Scientist: The target is a DUF1861 family protein from Enterococcus gallinarum: MATLSEAKKIFEGPWGMKDLRLKQLSSGEILVLTRPQGSKGGRGKIGATIVHALSDLTIEIITEAPLLSDQFCESEWGGGNEIHEIDGDIWVLGHIANFDDQGNRHYYAMVFCLERNQFAMTQAKIIAERNDFQQGPMKRPDLEDVVFSGGLHIYEDHIVLYAGISDAGAQKIKLENPFR

The starting nanobody, numbered sequentially along its chain, is: QVQLVESGGGSVQAGGSLRLSCAASGSISSILVYGWFRQAPGKEREGVAALDTEDGKTYYANSVKGRFTVSLDNAKNTVYLQMNSLKPEDTALYYCAASNFWRKGSLAARFFSYWGQGTQVTVSA

Backbone model:
């Protein structure tokens, strides 16, 4: 394995982890985010582990990465979408989702700070919801309130969030910096 | 997981006061927000008040602003709702709620993960 992209492809194969995220930290270590489903993660939960080098990754390490403590309650699901190291802290752009009583899906863009010693989700913040974006098409009425985080760019005094909207299009918006 | 247990409900005449309590236990160190909600018969659950645990700021529904105060006693891990100048329209089942996730300033129930079983408040004319 020569690169993080090549490792992601190898470990996401037919028997691998869907939605794997890898990031080399300033320490040289590799942060691994997982998104197990089914018996371990239900509709989707976030797991994490750290390895010393890319060559240390194995299917067993990825499979056994512990879930972040206290991340989602039973009725909630989500995932990590993009990893950012900011001033020595590990921040994750992700999403959190639930159903309302009428069966409509609600997806919100969120960020959280990963506490790396105990693998805990901290300082979680919902940073965007559907009403922050321009009106537009929806795939189905029950998907109207869906914001699926794609990525973000960090600028000196703001961020730009890229997201899928209502499962029917993509938009970007400017937001205040959520990392302080 | 987080457990929330409300107490302090009861009956009171219009103009009176009650203080609701909500004892929080479990994995509470990461709670970002505590909130109070209410549901009157035949109506949808509505947000009443919220307290941001990081900066201590409080938020209120317009119908209760100036009359209700939310507060947190960190030593007891207990959230309070002080309700003054009560009106018959304040009659409802009151719920304590909390979340590790919140859109700051929102009183929308969908942003709250953990819920108590509720305590009844009845205000007679």
């Amino acid at each position: 394995m020569a690169t993080l992209s090549e490792a992601k492809k190898i470990f996401e194969g037919p028997w691998g982890m869907k939605d794997l995220r890898l990031k080399q930290l300033s320490s040289g270590e590799i942060l691994v985010l997982t998104r197990p489903q089914g018996s371990k993660g239900g509709r989707g939960k976030i797991g994490a582990t750290i390895v010393h080098a890319l060559s240390d990754l194995t299917i067993e390490i990825i499979t056994e990465a512990p879930l972040l403590s206290d991340q989602f309650c039973e009725s909630e699901w989500g995932g990590g979408n993009e990893i950012h190291e900011i001033d020595g802290d590990i921040w994750v752009l992700g999403h959190i989702a639930n159903f309302d009583d009428q069966g409509n899906r609600h997806y919100y863009a969120m960020v959280f700070c990963l506490e790396r010693n105990q693998f805990a989700m901290t300082q979680a913040k919902i940073i965007a919801e559907r009403n922050d974006f321009q009106q537009g098409p929806m795939k189905r009425p029950d998907l109207e309130d869906v914001v699926f985080s794609g990525g973000l760019h960090i600028y000196e005094d703001h961020i730009v969030l890229y997201a899928g909207i209502s499962d029917a299009g993509a938009q970007k918006i400017k937001l205040e910096n959520p990392f302080r | 997981q987080v457990q929330l247990v409300e107490s302090g409900g009861g009956s009171v005449q219009a103009g009176g006061s009650l203080r609701l309590s909500c004892a929080a236990s479990g994995s509470i160190s990461s709670i970002l927000v505590y909130g109070w909600f209410r549901q009157a018969p035949g109506k949808e659950r509505e947000g009443v008040a919220a307290l941001d645990t990081e900066d201590g700021k409080t938020y209120y529904a317009n119908s209760v602003k100036g009359r209700f105060t939310v507060s947190l006693d960190n030593a007891k891990n207990t959230v309070y709702l002080q309700m003054n100048s009560l009106k018959p329209e304040d009659t409802a089942l009151y719920y304590c709620a909390a979340s590790n996730f919140w859109r700051k300033g929102s009183l929308a129930a969908r942003f709250f993960s953990y819920w108590g079983q509720g305590t009844q408040v009845t205000v007679s004319a």

Every complex here is a computed model, and every outcome is predicted from it rather than measured.

What happens with S27Y/F101V/R110Y?

Colleague: In the binder's CDR1, S27 grazes target D70. In CDR3, F101 nestles among target Q71, F72, I96, M110, M121 and A124, while R110 hydrogen-bonds to target N98 and Y108 and forms a salt bridge with E129. Predicted binding is much weaker than for the starting design, which remains our template. No reliable pose emerges. Shrinking F101 and removing the arginine's charge could both hurt, but their effects aren't separated.

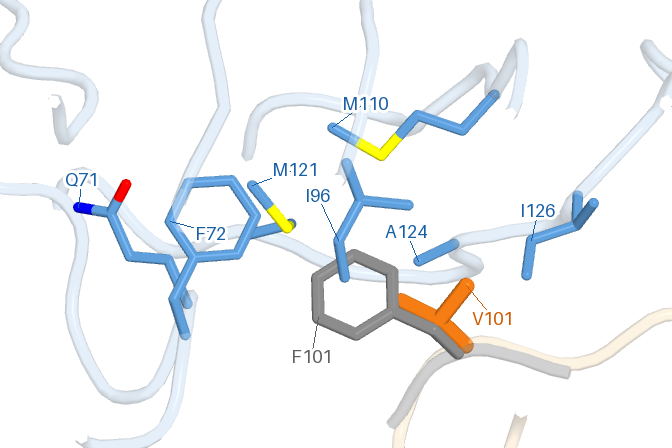
F101V overlaid on the template's pose near target F72, I96 and M121, with the old side chain gray, the new one orange and target residues blue. In every panel, a dashed line is a polar contact in that particular model; only those that persist from model to model count as bonds in the text.

Scientist: What about S30A/R103Y?

Colleague: S30 in CDR1 brushes target M121, and R103 in CDR3 rests on target I126 and pairs with the charges of E129 and D132. The modelled interface improves, so this mutant becomes the template. A30 lies against target D70, while Y103 contacts I126 and E129 and hydrogen-bonds to D132. Binder F111 also gains contact with E129. The added packing may make up for the lost salt bridges, though neither swap can take sole credit.

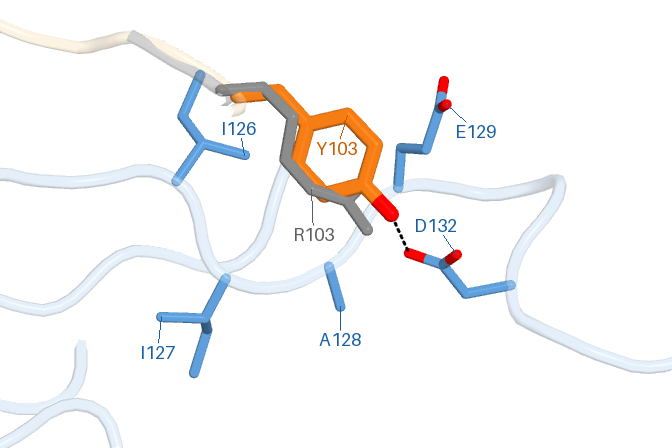
R103Y beside target I126, E129 and D132.

Scientist: And R110S alone?

Colleague: That replaces the arginine reaching target N98, Y108 and E129. The predicted effect is strongly negative, and the binder has no dependable placement. Serine is probably too short to lie along the Y108 ring, and it has no charge to offer E129.

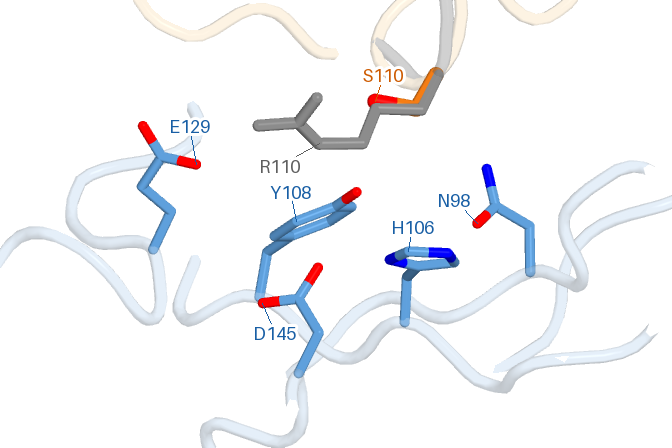
R110S overlaid on the template's pose near target N98, Y108 and E129.

Scientist: What does F111L do next door?

Colleague: F111 sits against target Y108, I126 and E129. With leucine, the modelled interface deteriorates sharply and the pose becomes uncertain. Leucine is still hydrophobic, so I infer that this patch prefers the broad, flat face of a ring.

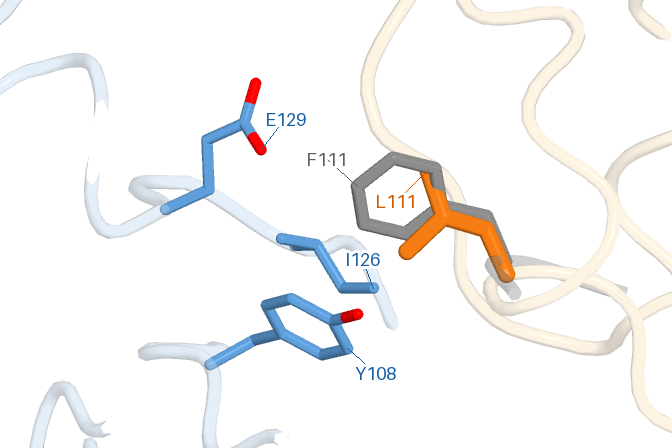
F111L overlaid on the template's pose near target Y108, I126 and E129.

Scientist: How does F101Y fare?

Colleague: It adds a hydroxyl to the ring lodged among target F72, I96, M110, M121 and their neighbors. Predicted binding is far weaker. Y101 hydrogen-bonds to target E76 and keeps I96, A124 and I126, but loses Q71, F72, M110 and M121. Binder L32 also comes off target K125. Burying a hydroxyl is costly, so the ring may shift to find it a partner, sacrificing its fit in this largely nonpolar pocket.

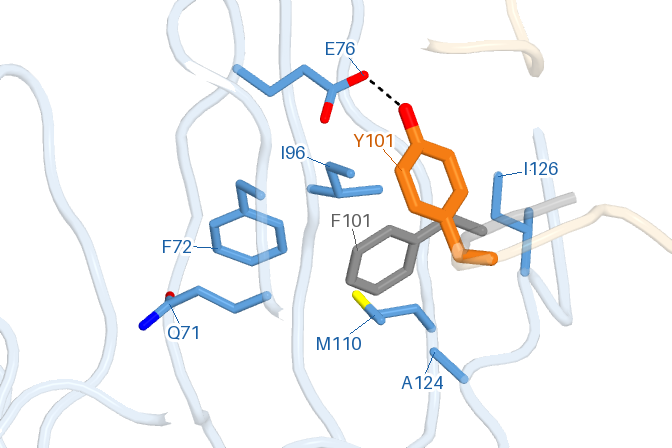
F101Y among target F72, E76, I96 and M110.

Scientist: What about L32Q?

Colleague: L32 is the CDR1 residue leaning on target K125. The predicted effect is positive, and Q32 joins the template. It rests against target Q123 instead. A polar amide may suit this polar stretch better than leucine, although no new hydrogen bond shows up.

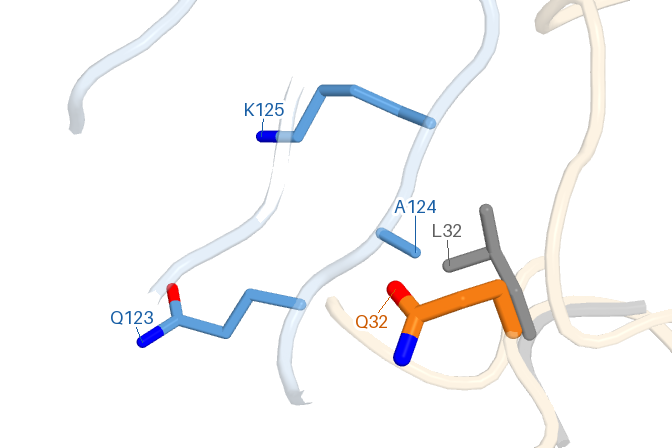
L32Q beside target Q123, A124 and K125.

Scientist: What comes of S29N/R110M/Y114W?

Colleague: S29 in CDR1 skims target D70, R110 forms its salt bridge with target E129, and Y114 in CDR3 lies on target C73. The modelled interface deteriorates badly, leaving no trustworthy pose. Losing the arginine is a plausible cause, given R110S, but the other swaps may contribute.

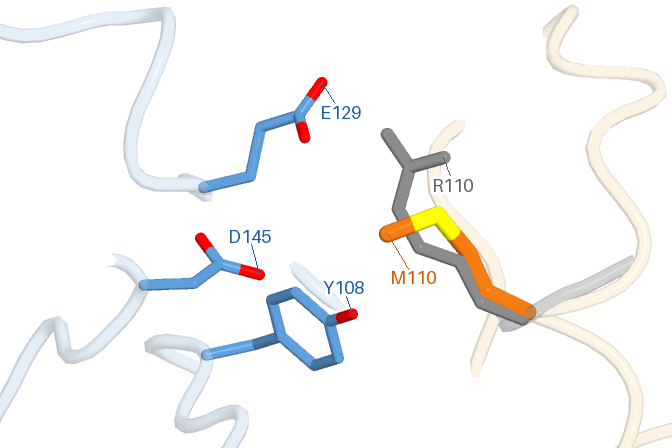
R110M overlaid on the template's pose near target Y108, E129 and D145.

Scientist: And S29A/F101K/Y114R?

Colleague: These alter the light touch on target D70, the ring in the pocket and the contact with target C73. Predicted binding is much weaker. The binder adopts a different pose, with K101 touching target I126 and forming a salt bridge to D132, while A29 and R114 make no lasting contact. A charged lysine is probably unwelcome in the pocket, though it isn't tested alone.

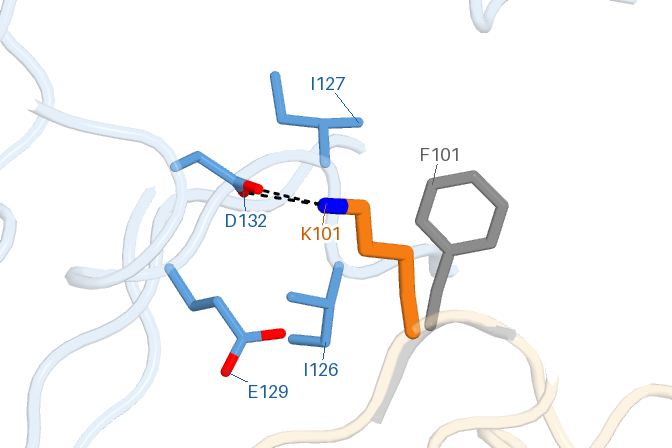
F101K near target I126 and D132, with the template overlaid on the mutant's pose.

Scientist: How about N100T/F111Y?

Colleague: N100 in CDR3 hydrogen-bonds to the backbone of target D70, and F111 covers target Y108, I126 and E129. The pair has a large negative predicted effect. T100 loses that bond and only grazes target Q71 and A124. Y111 keeps Y108 and I126 and hydrogen-bonds to E129. Binder A30 and F101 also lose hold of target D70 and Q71, respectively. That suggests N100 pins down this edge, but I can't exclude a cost from Y111.

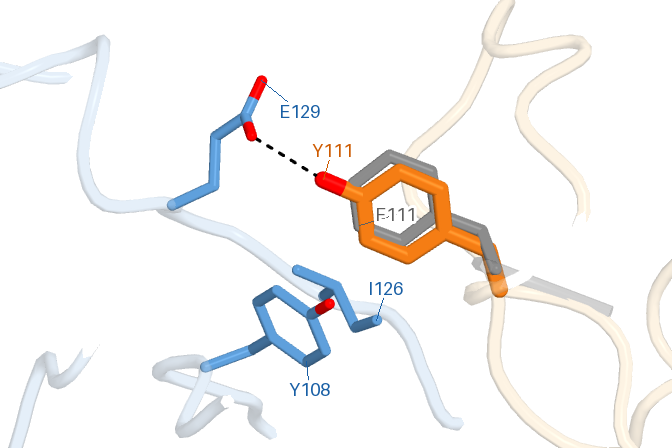
F111Y against target Y108, I126 and E129.

Scientist: What if Y103R restores the original arginine?

Colleague: Y103 currently touches target I126, I127 and E129 and hydrogen-bonds to D132. Predicted binding is essentially unchanged, and the template keeps tyrosine. Arginine retains I126 and I127 and regains salt bridges with E129 and D132. Both residues seem able to cover the nonpolar surface while presenting a polar tip to the acids, which cautions against crediting the earlier gain to R103Y alone.

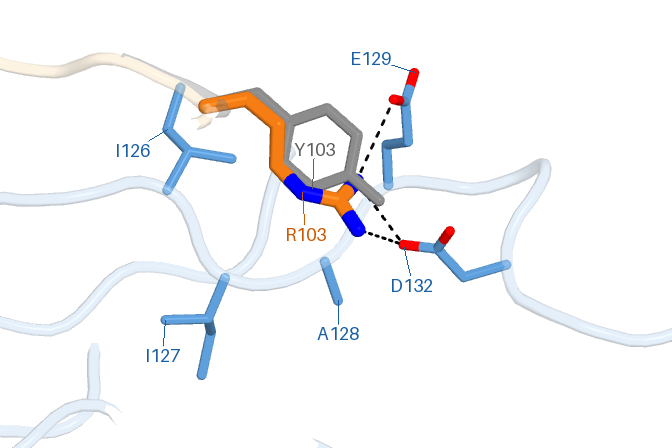
Y103R beside target I126, I127, E129 and D132.

Scientist: What does S27L do?

Colleague: S27 makes only glancing contact with target D70. Predicted binding is weaker with leucine, which touches D70 just as lightly. The contacts don't explain the loss.

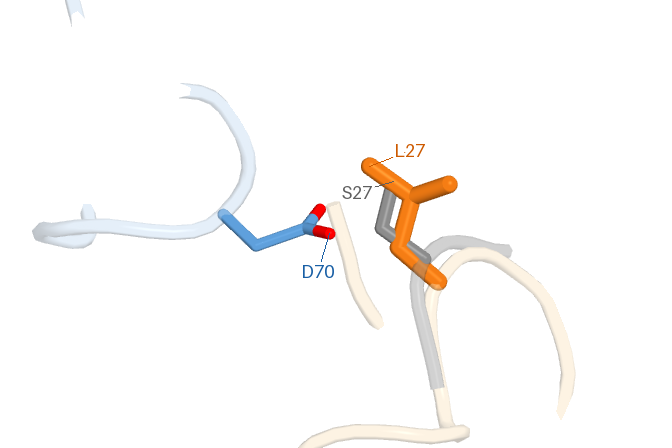
S27L near target D70.

Scientist: And the same swap in CDR3, S113L?

Colleague: S113 tucks against target C73 and hydrogen-bonds to E76. The modelled interface deteriorates severely, with no convincing pose. Leucine can't make that bond and may be too bulky for the space.

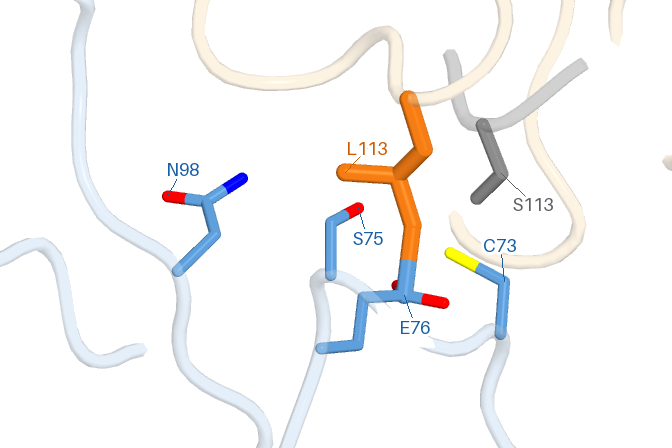
S113L overlaid on the template's pose near target C73, S75 and E76.

Scientist: How does F101Y/Y103N/S113D turn out?

Colleague: F101 fills the pocket, Y103 reaches from target I126 to D132, and S113 bonds to target E76. The predicted effect is strongly negative, and the binder can't be placed reliably. F101Y is already damaging alone. In addition, asparagine may fall short of D132, and aspartate may repel E76.

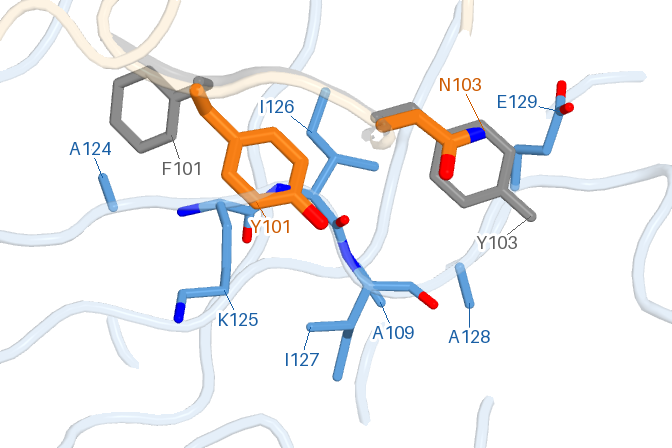
F101Y and Y103N overlaid on the template's pose near target A124, I126 and E129.

Scientist: What about N100S/Y103Q?

Colleague: N100 holds the backbone of target D70, while Y103 lies over target I126, I127 and E129 and bonds to D132. Predicted binding is far weaker, again without a settled pose. Both replacements can form hydrogen bonds, so reach and shape may matter, but either swap could be responsible.

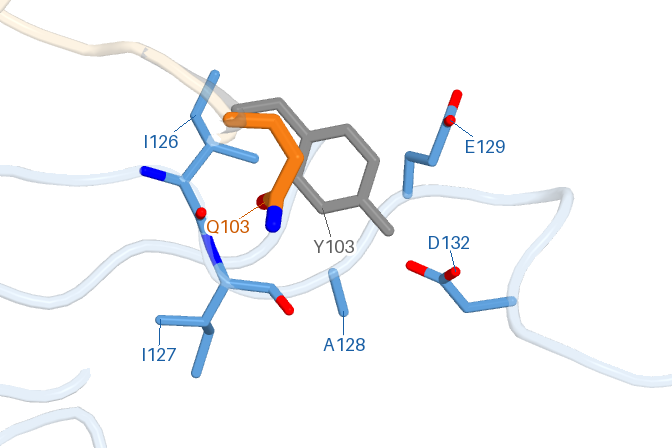
Y103Q overlaid on the template's pose near target I126, E129 and D132.

Scientist: And A30S/W102Y/A108K?

Colleague: A30 rests on target D70. In CDR3, W102 makes a backbone-to-backbone hydrogen bond with target I126, and A108 has no consistent contact. Predicted binding is stronger, and all three swaps enter the template. S30 keeps the D70 contact and adds a hydrogen bond, Y102 preserves the backbone bond, and K108 forms a salt bridge with target E129. Binder R110 gives up its own bridge to E129 and settles against target H106. The new polar contacts plausibly help, though no swap is isolated.

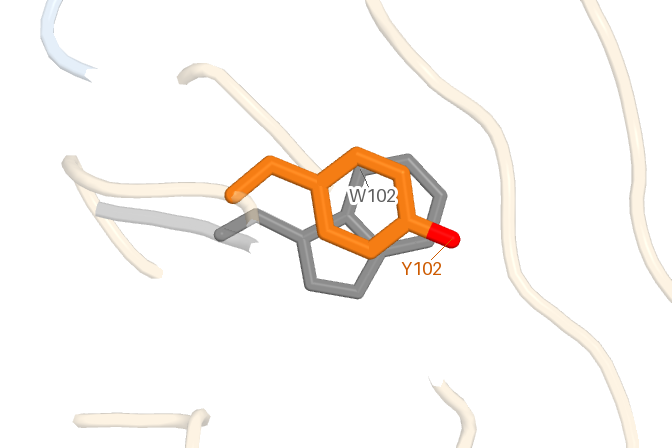
W102Y, with no target residue close enough to be drawn.

Scientist: Which design is best overall?

Colleague: That mutant, which carries L32Q/W102Y/R103Y/A108K relative to the start, with position 30 back to serine. Its interface is modelled with confidence, and its predicted binding is much stronger than the starting design's.

Its sequence is: QVQLVESGGGSVQAGGSLRLSCAASGSISSIQVYGWFRQAPGKEREGVAALDTEDGKTYYANSVKGRFTVSLDNAKNTVYLQMNSLKPEDTALYYCAASNFYYKGSLKARFFSYWGQGTQVTVSA

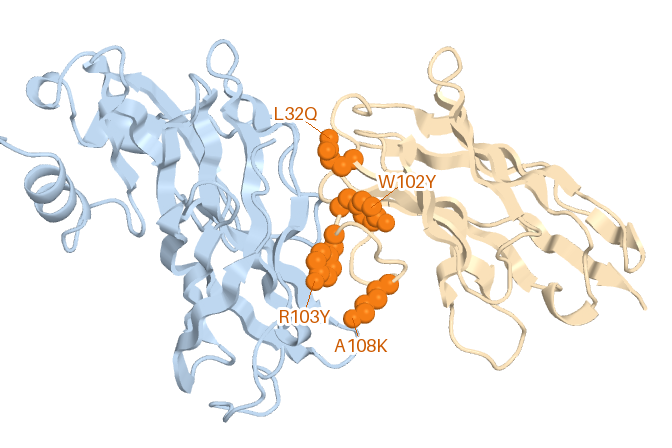
The whole final complex, with the target pale blue, the binder pale orange and side chains that differ from the start as orange spheres.

Scientist: So what does this target want from a binder?

Colleague: The predictions favor an interface carried by CDR3, and single swaps point most clearly to four binder positions. F101 supplies a nonpolar ring for the pocket around target F72, I96 and M110, and F111 supplies another for target Y108 and I126. R110 lays a long, positive side chain along target D100, H106 and Y108. S113 offers a small hydrogen-bonding group to target E76.

Binder position 103 accepts tyrosine or arginine, both reaching across target I126 to D132. Position 102 bonds through its backbone with either tryptophan or tyrosine. In CDR1, glutamine is favored over leucine at 32, beside target Q123. Less directly, the combined swaps support binder N100 and S30 as hydrogen-bond partners for target D70, and K108 as a countercharge for target E129.

The predictions argue against polar or charged groups at binder position 101, leucine at 27, 111 or 113, and replacing R110 or, more tentatively, N100. A new hydrogen bond or salt bridge is not expected to pay off if it costs the fit in the pocket.